# Fitting a nanobody to the strands and helix of an aldehyde-activating protein

This site on an aldehyde-activating protein from Alphaproteobacteria posed a mixed chemical problem. Its strands exposed polar groups that are costly to bury without hydrogen-bond partners, while aromatic and aliphatic side chains lay close by, beside a helix carrying both charges. All structures and outcomes below are a structural model's predictions, plausible but untested by experiment.

Target sequence: MTKMHTASCKCGRVSFEIELDSYNVGICHCSDCQKISGSHFANIYHKDEIKFQGAEFITVYDSSDWAKRAFCGVCGSNLYYKFKQAEGYSLAAGLFDDQRDFTLQTQLFVDKKPAYLNIANVTEDMTEAEIRAKYNF

Starting nanobody: EVQLVESGGGLVQPGRSLTLSCAASGSISDKNLMGWYRQAPGKQRELVAAIAGSRTEYADSVKGRFTISRDNAKNSIYLQMNSLRPEDTALYYCARFSGGFFNEYYWGQGTQVTVSS

Predicted complex (target, then binder):
């Protein structure tokens, strides 16, 4: 039985409701995520299109040849990372109202993780080199 | 594609032990996150135990009673379940996480564990 999940930015202007494919949370430690999020980026992947309420408040930043990032232009809430060659969204996990079923499973760019941070969860960890090999870039 | 096959389930009395096995069709490595999940009737699937490298994680309800282990040479993980209780009754699934940006699991078909007098 699938469950609808509601999510919104801090100010509420941007919101959406989706059936999540997976409750797996990933953490990205890359330098771009750190600068944009202020720390690592905790996200949950959703493979289908999303109908955003308040889409006019979304600011999209074309961050690289392979990625777009989005935030609420009013309150600054980080919304998503989107691989240009993929259909889905890496949604900021903090947007969701009910996170009780979420589990932390993956850390990406662990070689970029700052020394002040240690994450205790048992995760599949990938370095930048491993990620580049997996996705050929 | 990875196939996972669980075995070792069955009907046991409370207080007894069982060992579950999960064989993978392809090679597994220390870097792979693998684990055991369970689902009782009418409940959501929940994590029981996970292993990646030398690190292990257990649900609070099974700590001290269950032990997860991995044998890469046999492409297998195991769950040693001691001091079984009726609330451990569930369908037990083996899972292998295929990480990266898109977060995928490969699941086995499950093996039933029933703890009853």

Numbering is sequential along each chain and follows no antibody scheme. At the start, the binder's CDR1 and CDR2 loops lay mainly along target V122 to D125, while CDR3 reached from target N24 to Y135. Each round made substitutions in the working design, the best one up to that point.

## Round 1: G99I

G99I put a branched side chain on a CDR3 glycine that grazed target T106, E124, K134 and Y135. The variant scored far below the starting design and was dropped. It could not be placed reliably on the target, possibly because this part of the loop needed glycine's small size or backbone freedom.

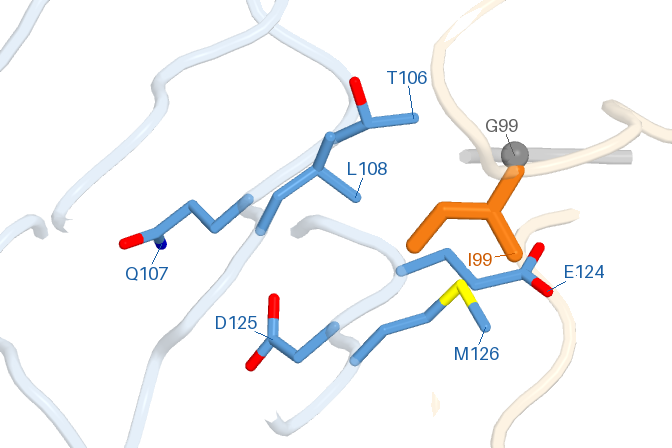
G99I is shown with the old residue in gray, the new one in orange and target residues, including T106, E124 and M126, in blue. Here and below, any dashes link polar atoms that lie close in one sampled model; only those that persist from model to model count as bonds in the text.

## Round 2: G100N

The next glycine, in light contact with target T106, L108, M126, K134 and Y135, became asparagine. Predicted binding was greatly reduced, and G100 stayed. No dependable complex emerged, suggesting that even a modest polar side chain was hard to accommodate.

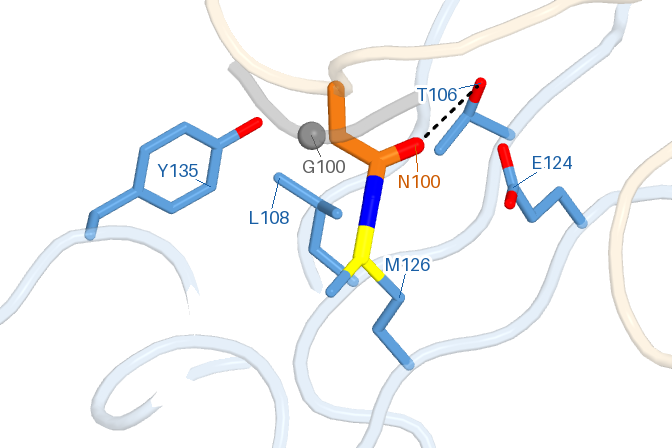
G100N is shown among target T106, L108, M126 and Y135.

## Round 3: S98D

S98D added a negative charge to CDR3, where serine had only brushed target K134. The substitution was predicted to be advantageous and entered the working design. D98 formed a salt bridge with that helix lysine, a likely source of the gain. Binder K31 also gained packing against target E130, and binder G99 a backbone hydrogen bond to target E124, although binder Y105 lost its packing with target N24.

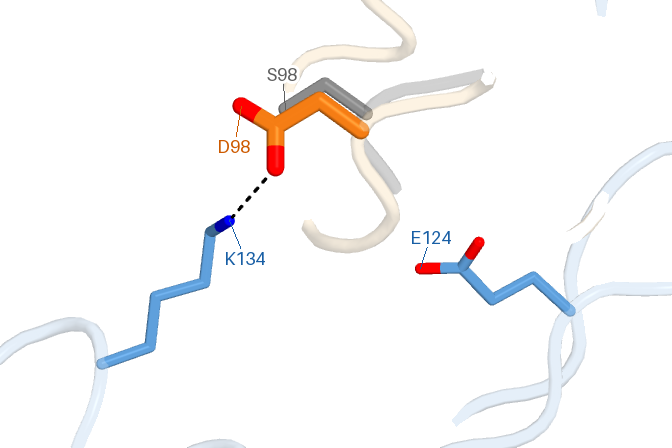
S98D is shown beside target E124 and K134.

## Round 4: R55V/F101V/F102W

In CDR2, R55 had rested on target V122 and hydrogen-bonded to the backbone of N121. In CDR3, F101 had nestled among target F83, L108, I131 and Y135, and F102 against target Y45, A86 and Y135. Replacing all three was predicted to impair binding severely, so none was kept. The model found no convincing arrangement. The valines may have been too short or the tryptophan too large, but these effects could not be separated.

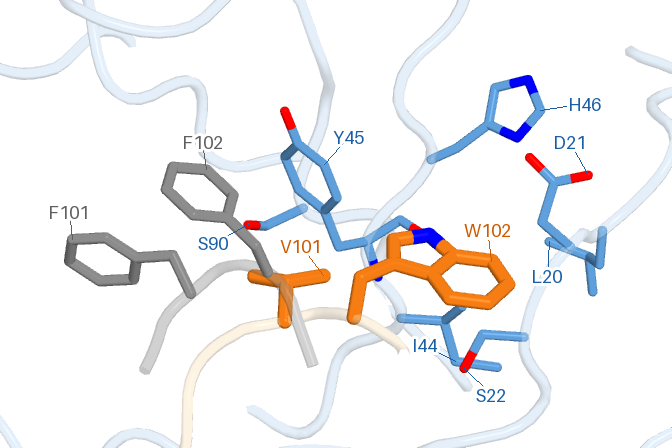
F101V/F102W is overlaid on the earlier pose, near target S22, Y45 and S90.

## Round 5: K31S/D98S/F102G

These substitutions removed the binder's salt bridges from K31 to target E130 and from D98 to target K134, along with the F102 ring that met target Y45, A86 and Y135. The variant underperformed heavily in silico and was discarded. Its position on the target was uncertain. Lost charge pairing, lost packing and a looser loop could each have contributed.

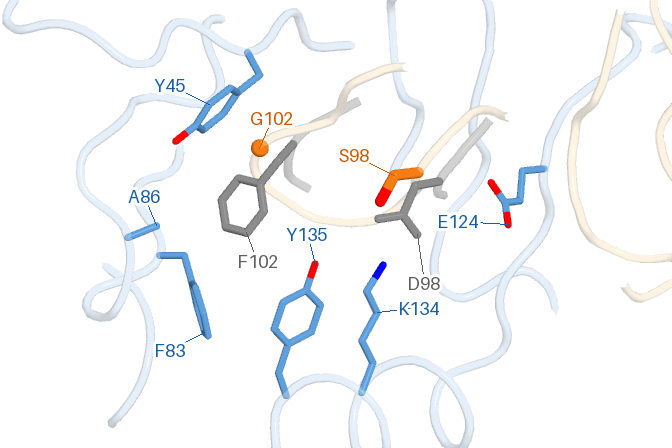
F102G and D98S are shown with target Y45, A86, K134 and Y135.

## Round 6: F97N/F102E/Y105N

Three CDR3 aromatics became polar. F97 had lain against target Q105, T106 and E124, and F102 against target Y45, A86 and Y135, while binder Y105 had hydrogen-bonded to target Q105. Predicted binding was improved, and this became the working design.

N97 made only glancing contacts. E102 still leaned on target Y45 and hydrogen-bonded to Y135, and binder N105 bonded to target N24. Further hydrogen bonds linked binder N32 to target E124, the D98 backbone to target K134, and binder N103 to the target V25 backbone, while the G99 bond was lost. Polar side chains may have suited this partly polar surface better than rings, though no single substitution could be credited.

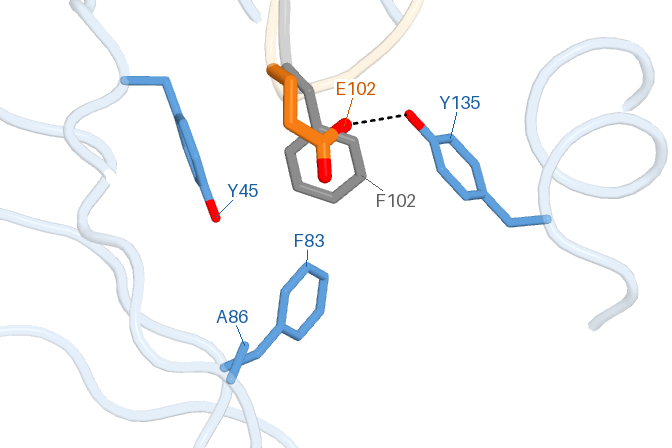
F102E is shown among target Y45, F83, A86 and Y135.

## Round 7: E57I

E57I made a CDR2 residue hydrophobic where it rested against target V122. The change was predicted to be highly damaging and was not retained. No reliable complex was obtained, and the contacts did not explain why, since isoleucine would ordinarily suit a valine neighbour.

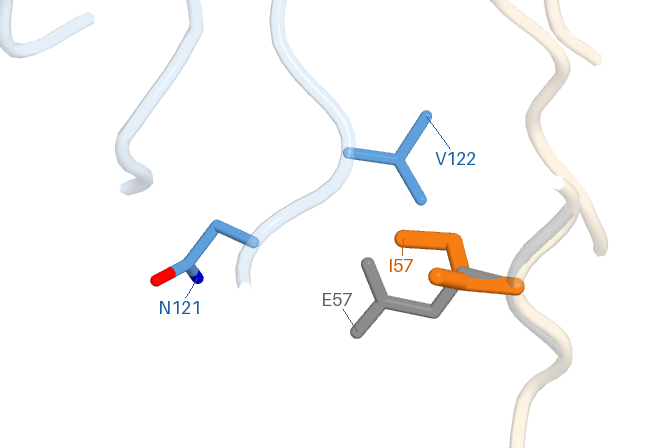
E57I is overlaid on the earlier pose, beside target N121 and V122.

## Round 8: G100R/N103D/E104L

Binder G100 had skimmed target K134 and Y135, and E104 had skimmed target N24. Binder N103 had hydrogen-bonded to target T106 and the backbone of N24 and V25. The variant scored far below the working design, which stood. It had no trustworthy placement. Aspartate lacks asparagine's side-chain donor and arginine may have crowded the glycine position, but neither cause was isolated.

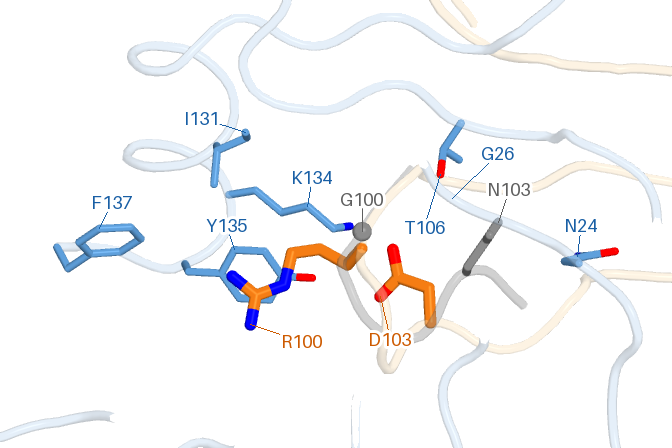
N103D and G100R are overlaid on the earlier pose, near target N24, T106, K134 and Y135.

## Round 9: D98S

D98S restored the original serine. By now, D98 made only a backbone hydrogen bond to target K134, without the salt bridge. The reversion outperformed the working design in silico and was carried forward. S98 kept the same bond, so the contacts offered no direct explanation. Aspartate's charge may have been worthwhile only while it paired with the lysine.

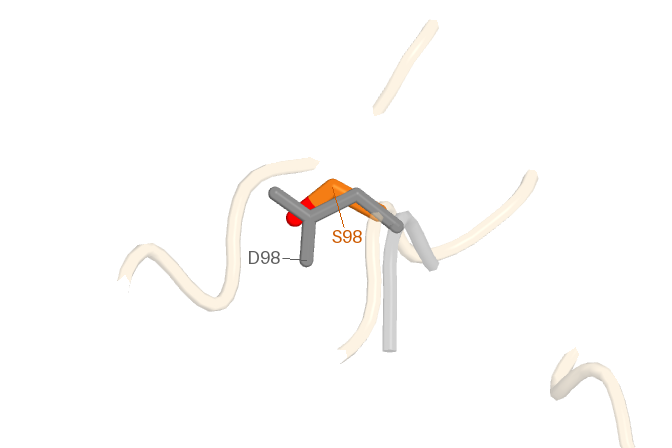
D98S is shown with no target residue close enough to draw.

## Round 10: N103I

N103I exchanged an amide for a hydrocarbon of similar size, where the binder hydrogen-bonded to target T106 and the backbone of N24 and V25. Predicted binding was reduced, and asparagine stayed. I103 kept its own backbone bond to target N24 and packed against N24, V25, G26 and T106, but the side-chain hydrogen bonds disappeared. Extra packing apparently did not compensate for them.

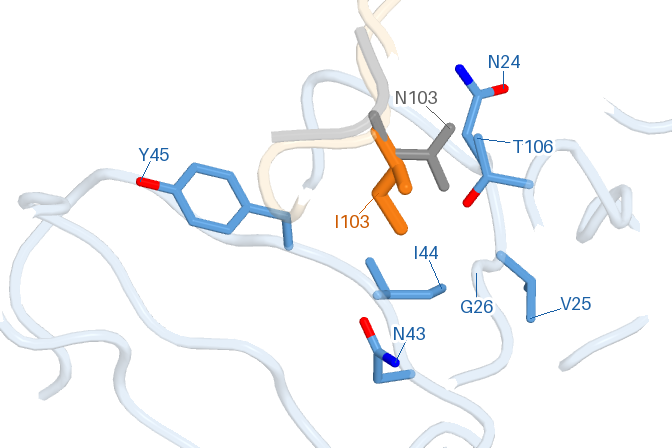
N103I is shown against target N24, V25, G26 and T106.

## Round 11: G100I

Isoleucine replaced the CDR3 glycine lying loosely against target L108, M126, K134 and Y135. The variant scored far below the working design and was set aside. I100 packed against target L108 and Y135, with a backbone bond to the latter, and new hydrogen bonds appeared elsewhere. However, binder F101 lost contact with target Y81 and L108, and S98 lost its bond to target K134. As with asparagine, a side chain here probably disturbed the loop's fit.

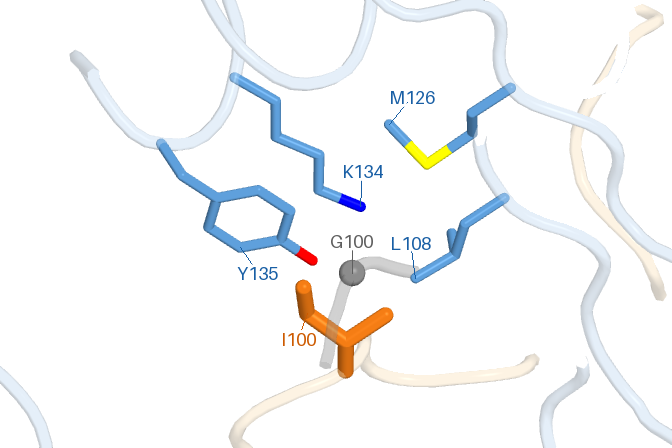
G100I is shown with target L108, M126, K134 and Y135.

## Round 12: F101G/E102G/N103P

Binder F101 had occupied a hydrophobic patch formed by target Y81, F83, L108, I131 and Y135. E102 had engaged target Y45 and Y135, and N103 target N24, V25 and T106. Together the substitutions were predicted to impair binding greatly and were rejected. The glycines made only faint contact, while P103 touched target Y45 and made backbone bonds to S22 and N24. Losing the ring and the polar side chains probably outweighed hydrogen bonds gained outside CDR3.

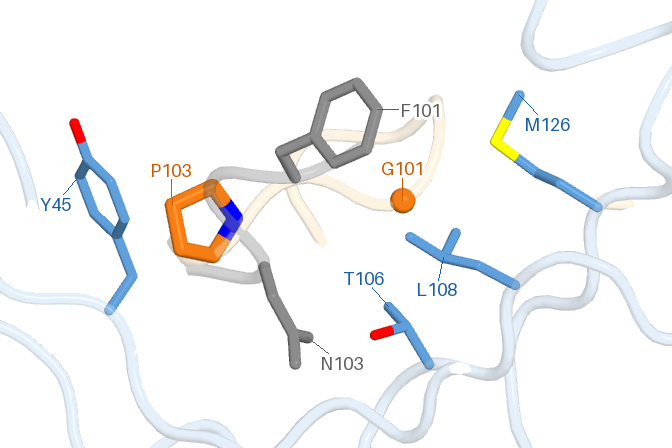
F101G and N103P are shown near target Y45, T106, L108 and M126, with the old binder overlaid on the new pose.

## Round 13: R55I

Binder R55, here changed to isoleucine, had lain on target V122, bonded to the T123 backbone and formed a salt bridge with D125. Predicted binding was sharply reduced, so arginine remained. The model could not settle on a complex. Isoleucine, like the valine in round 4, lacks arginine's reach, charge and hydrogen-bond donors, which this stretch of the target probably called for.

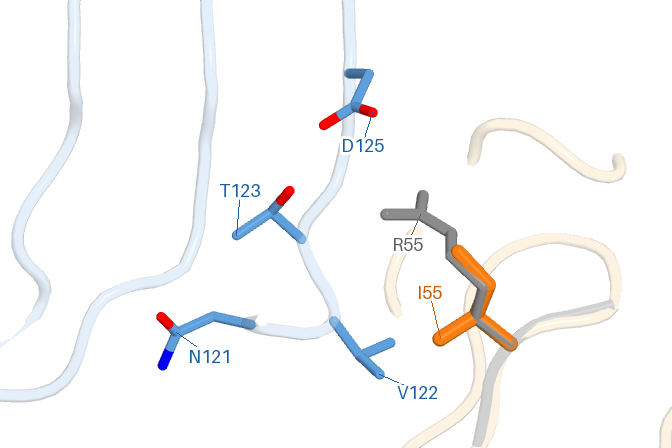
R55I is overlaid on the earlier pose, along target V122, T123 and D125.

## Round 14: L33H

In CDR1, L33 had packed against target Q105, V122, T123 and E124, with a backbone bond to E124. Histidine was predicted to be tolerated, scoring about level, and the working design kept leucine. H33 retained the backbone bond and the packing on target Q105. New contacts, from binder A52 to target V122 and T123 and from binder Y37 to target Q105, may have offset the reduced packing and a lost S98 backbone bond.

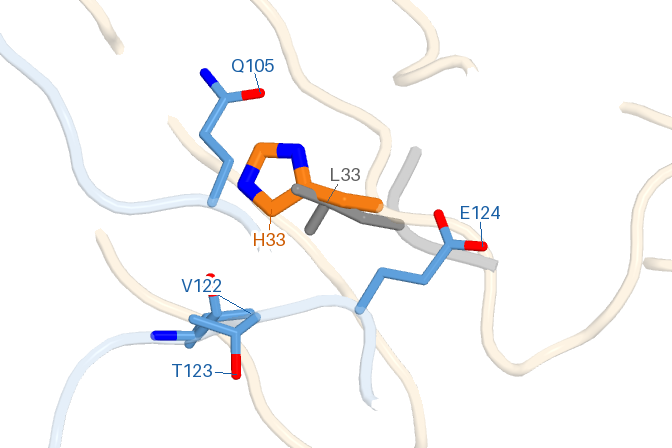
L33H is shown beside target Q105, V122, T123 and E124.

## Round 15: N97R/F101I/E104Q

Binder N97 had lightly touched target N24, Q105, T106 and E124, F101 had filled the hydrophobic patch, and E104 had grazed target N24. The combination underperformed by a wide margin in silico and was not adopted. R97 gained packing and a hydrogen bond to target T106, while Q104 stayed peripheral. I101 met target Y45, F83 and Y135 but missed Y81, L108 and I131, and binder N105 lost its bond to target N24. Poorer filling of the patch was a plausible cause, though not tested alone.

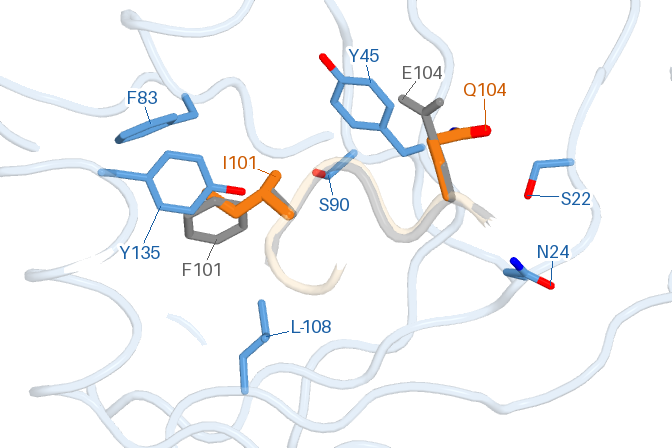
F101I/E104Q is shown with target N24, Y45, F83, L108 and Y135.

## Round 16: L33T

L33T shortened the binder side chain that spanned target Q105 and V122 to E124. The variant scored below the working design, and leucine was kept. T33 hydrogen-bonded to the target backbone at T123 and E124 but packed only against E124, and binder R55 lost its packing on target V122. Coverage of this strand seemed to matter more than added hydrogen bonds; with histidine, binder A52 had helped supply it.

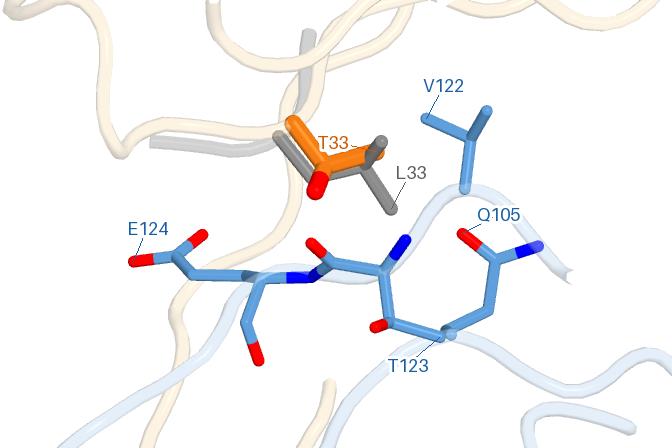
L33T is shown next to target Q105, V122, T123 and E124.

## The final design and what the target favored

The best design came from round 9. It carried F97N/F102E/Y105N, scored far above the starting nanobody and had a confidently predicted interface.

Final sequence: EVQLVESGGGLVQPGRSLTLSCAASGSISDKNLMGWYRQAPGKQRELVAAIAGSRTEYADSVKGRFTISRDNAKNSIYLQMNSLRPEDTALYYCARNSGGFENENYWGQGTQVTVSS

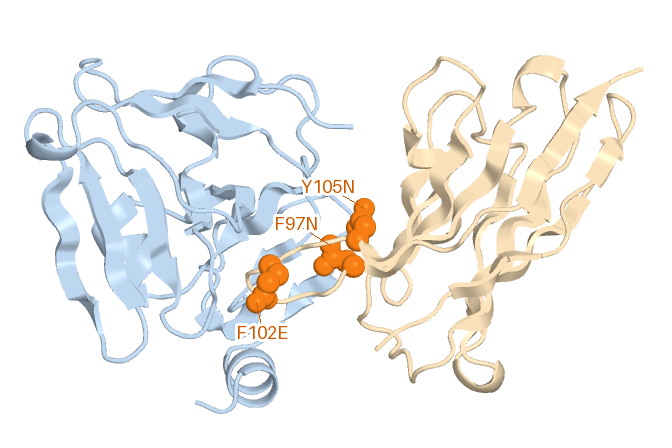
The whole final complex is shown with the target in pale blue, the binder in pale orange and side chains that differ from the start as orange spheres.

In CDR3, the predictions favored a hydrophobic anchor flanked by hydrogen-bonding residues. Binder F101 covered target Y81, F83, L108, I131 and Y135, although it was only ever replaced alongside other residues. The N103 amide paired with target T106 and the backbone of N24 and V25. Binder N97, E102 and N105 were preferred as a set over aromatics, and in their company serine was preferred to aspartate at position 98.

Outside CDR3, the predictions favored a long, positive R55 facing target D125, glutamate over isoleucine at binder position 57, and leucine or histidine over threonine at position 33. Binder K31 paired with target E130 but was never tested alone. The models argued against adding side chains at binder G99 or G100, placing isoleucine at the polar positions 55, 57 and 103, and accepting new contacts at the expense of the packing around F101.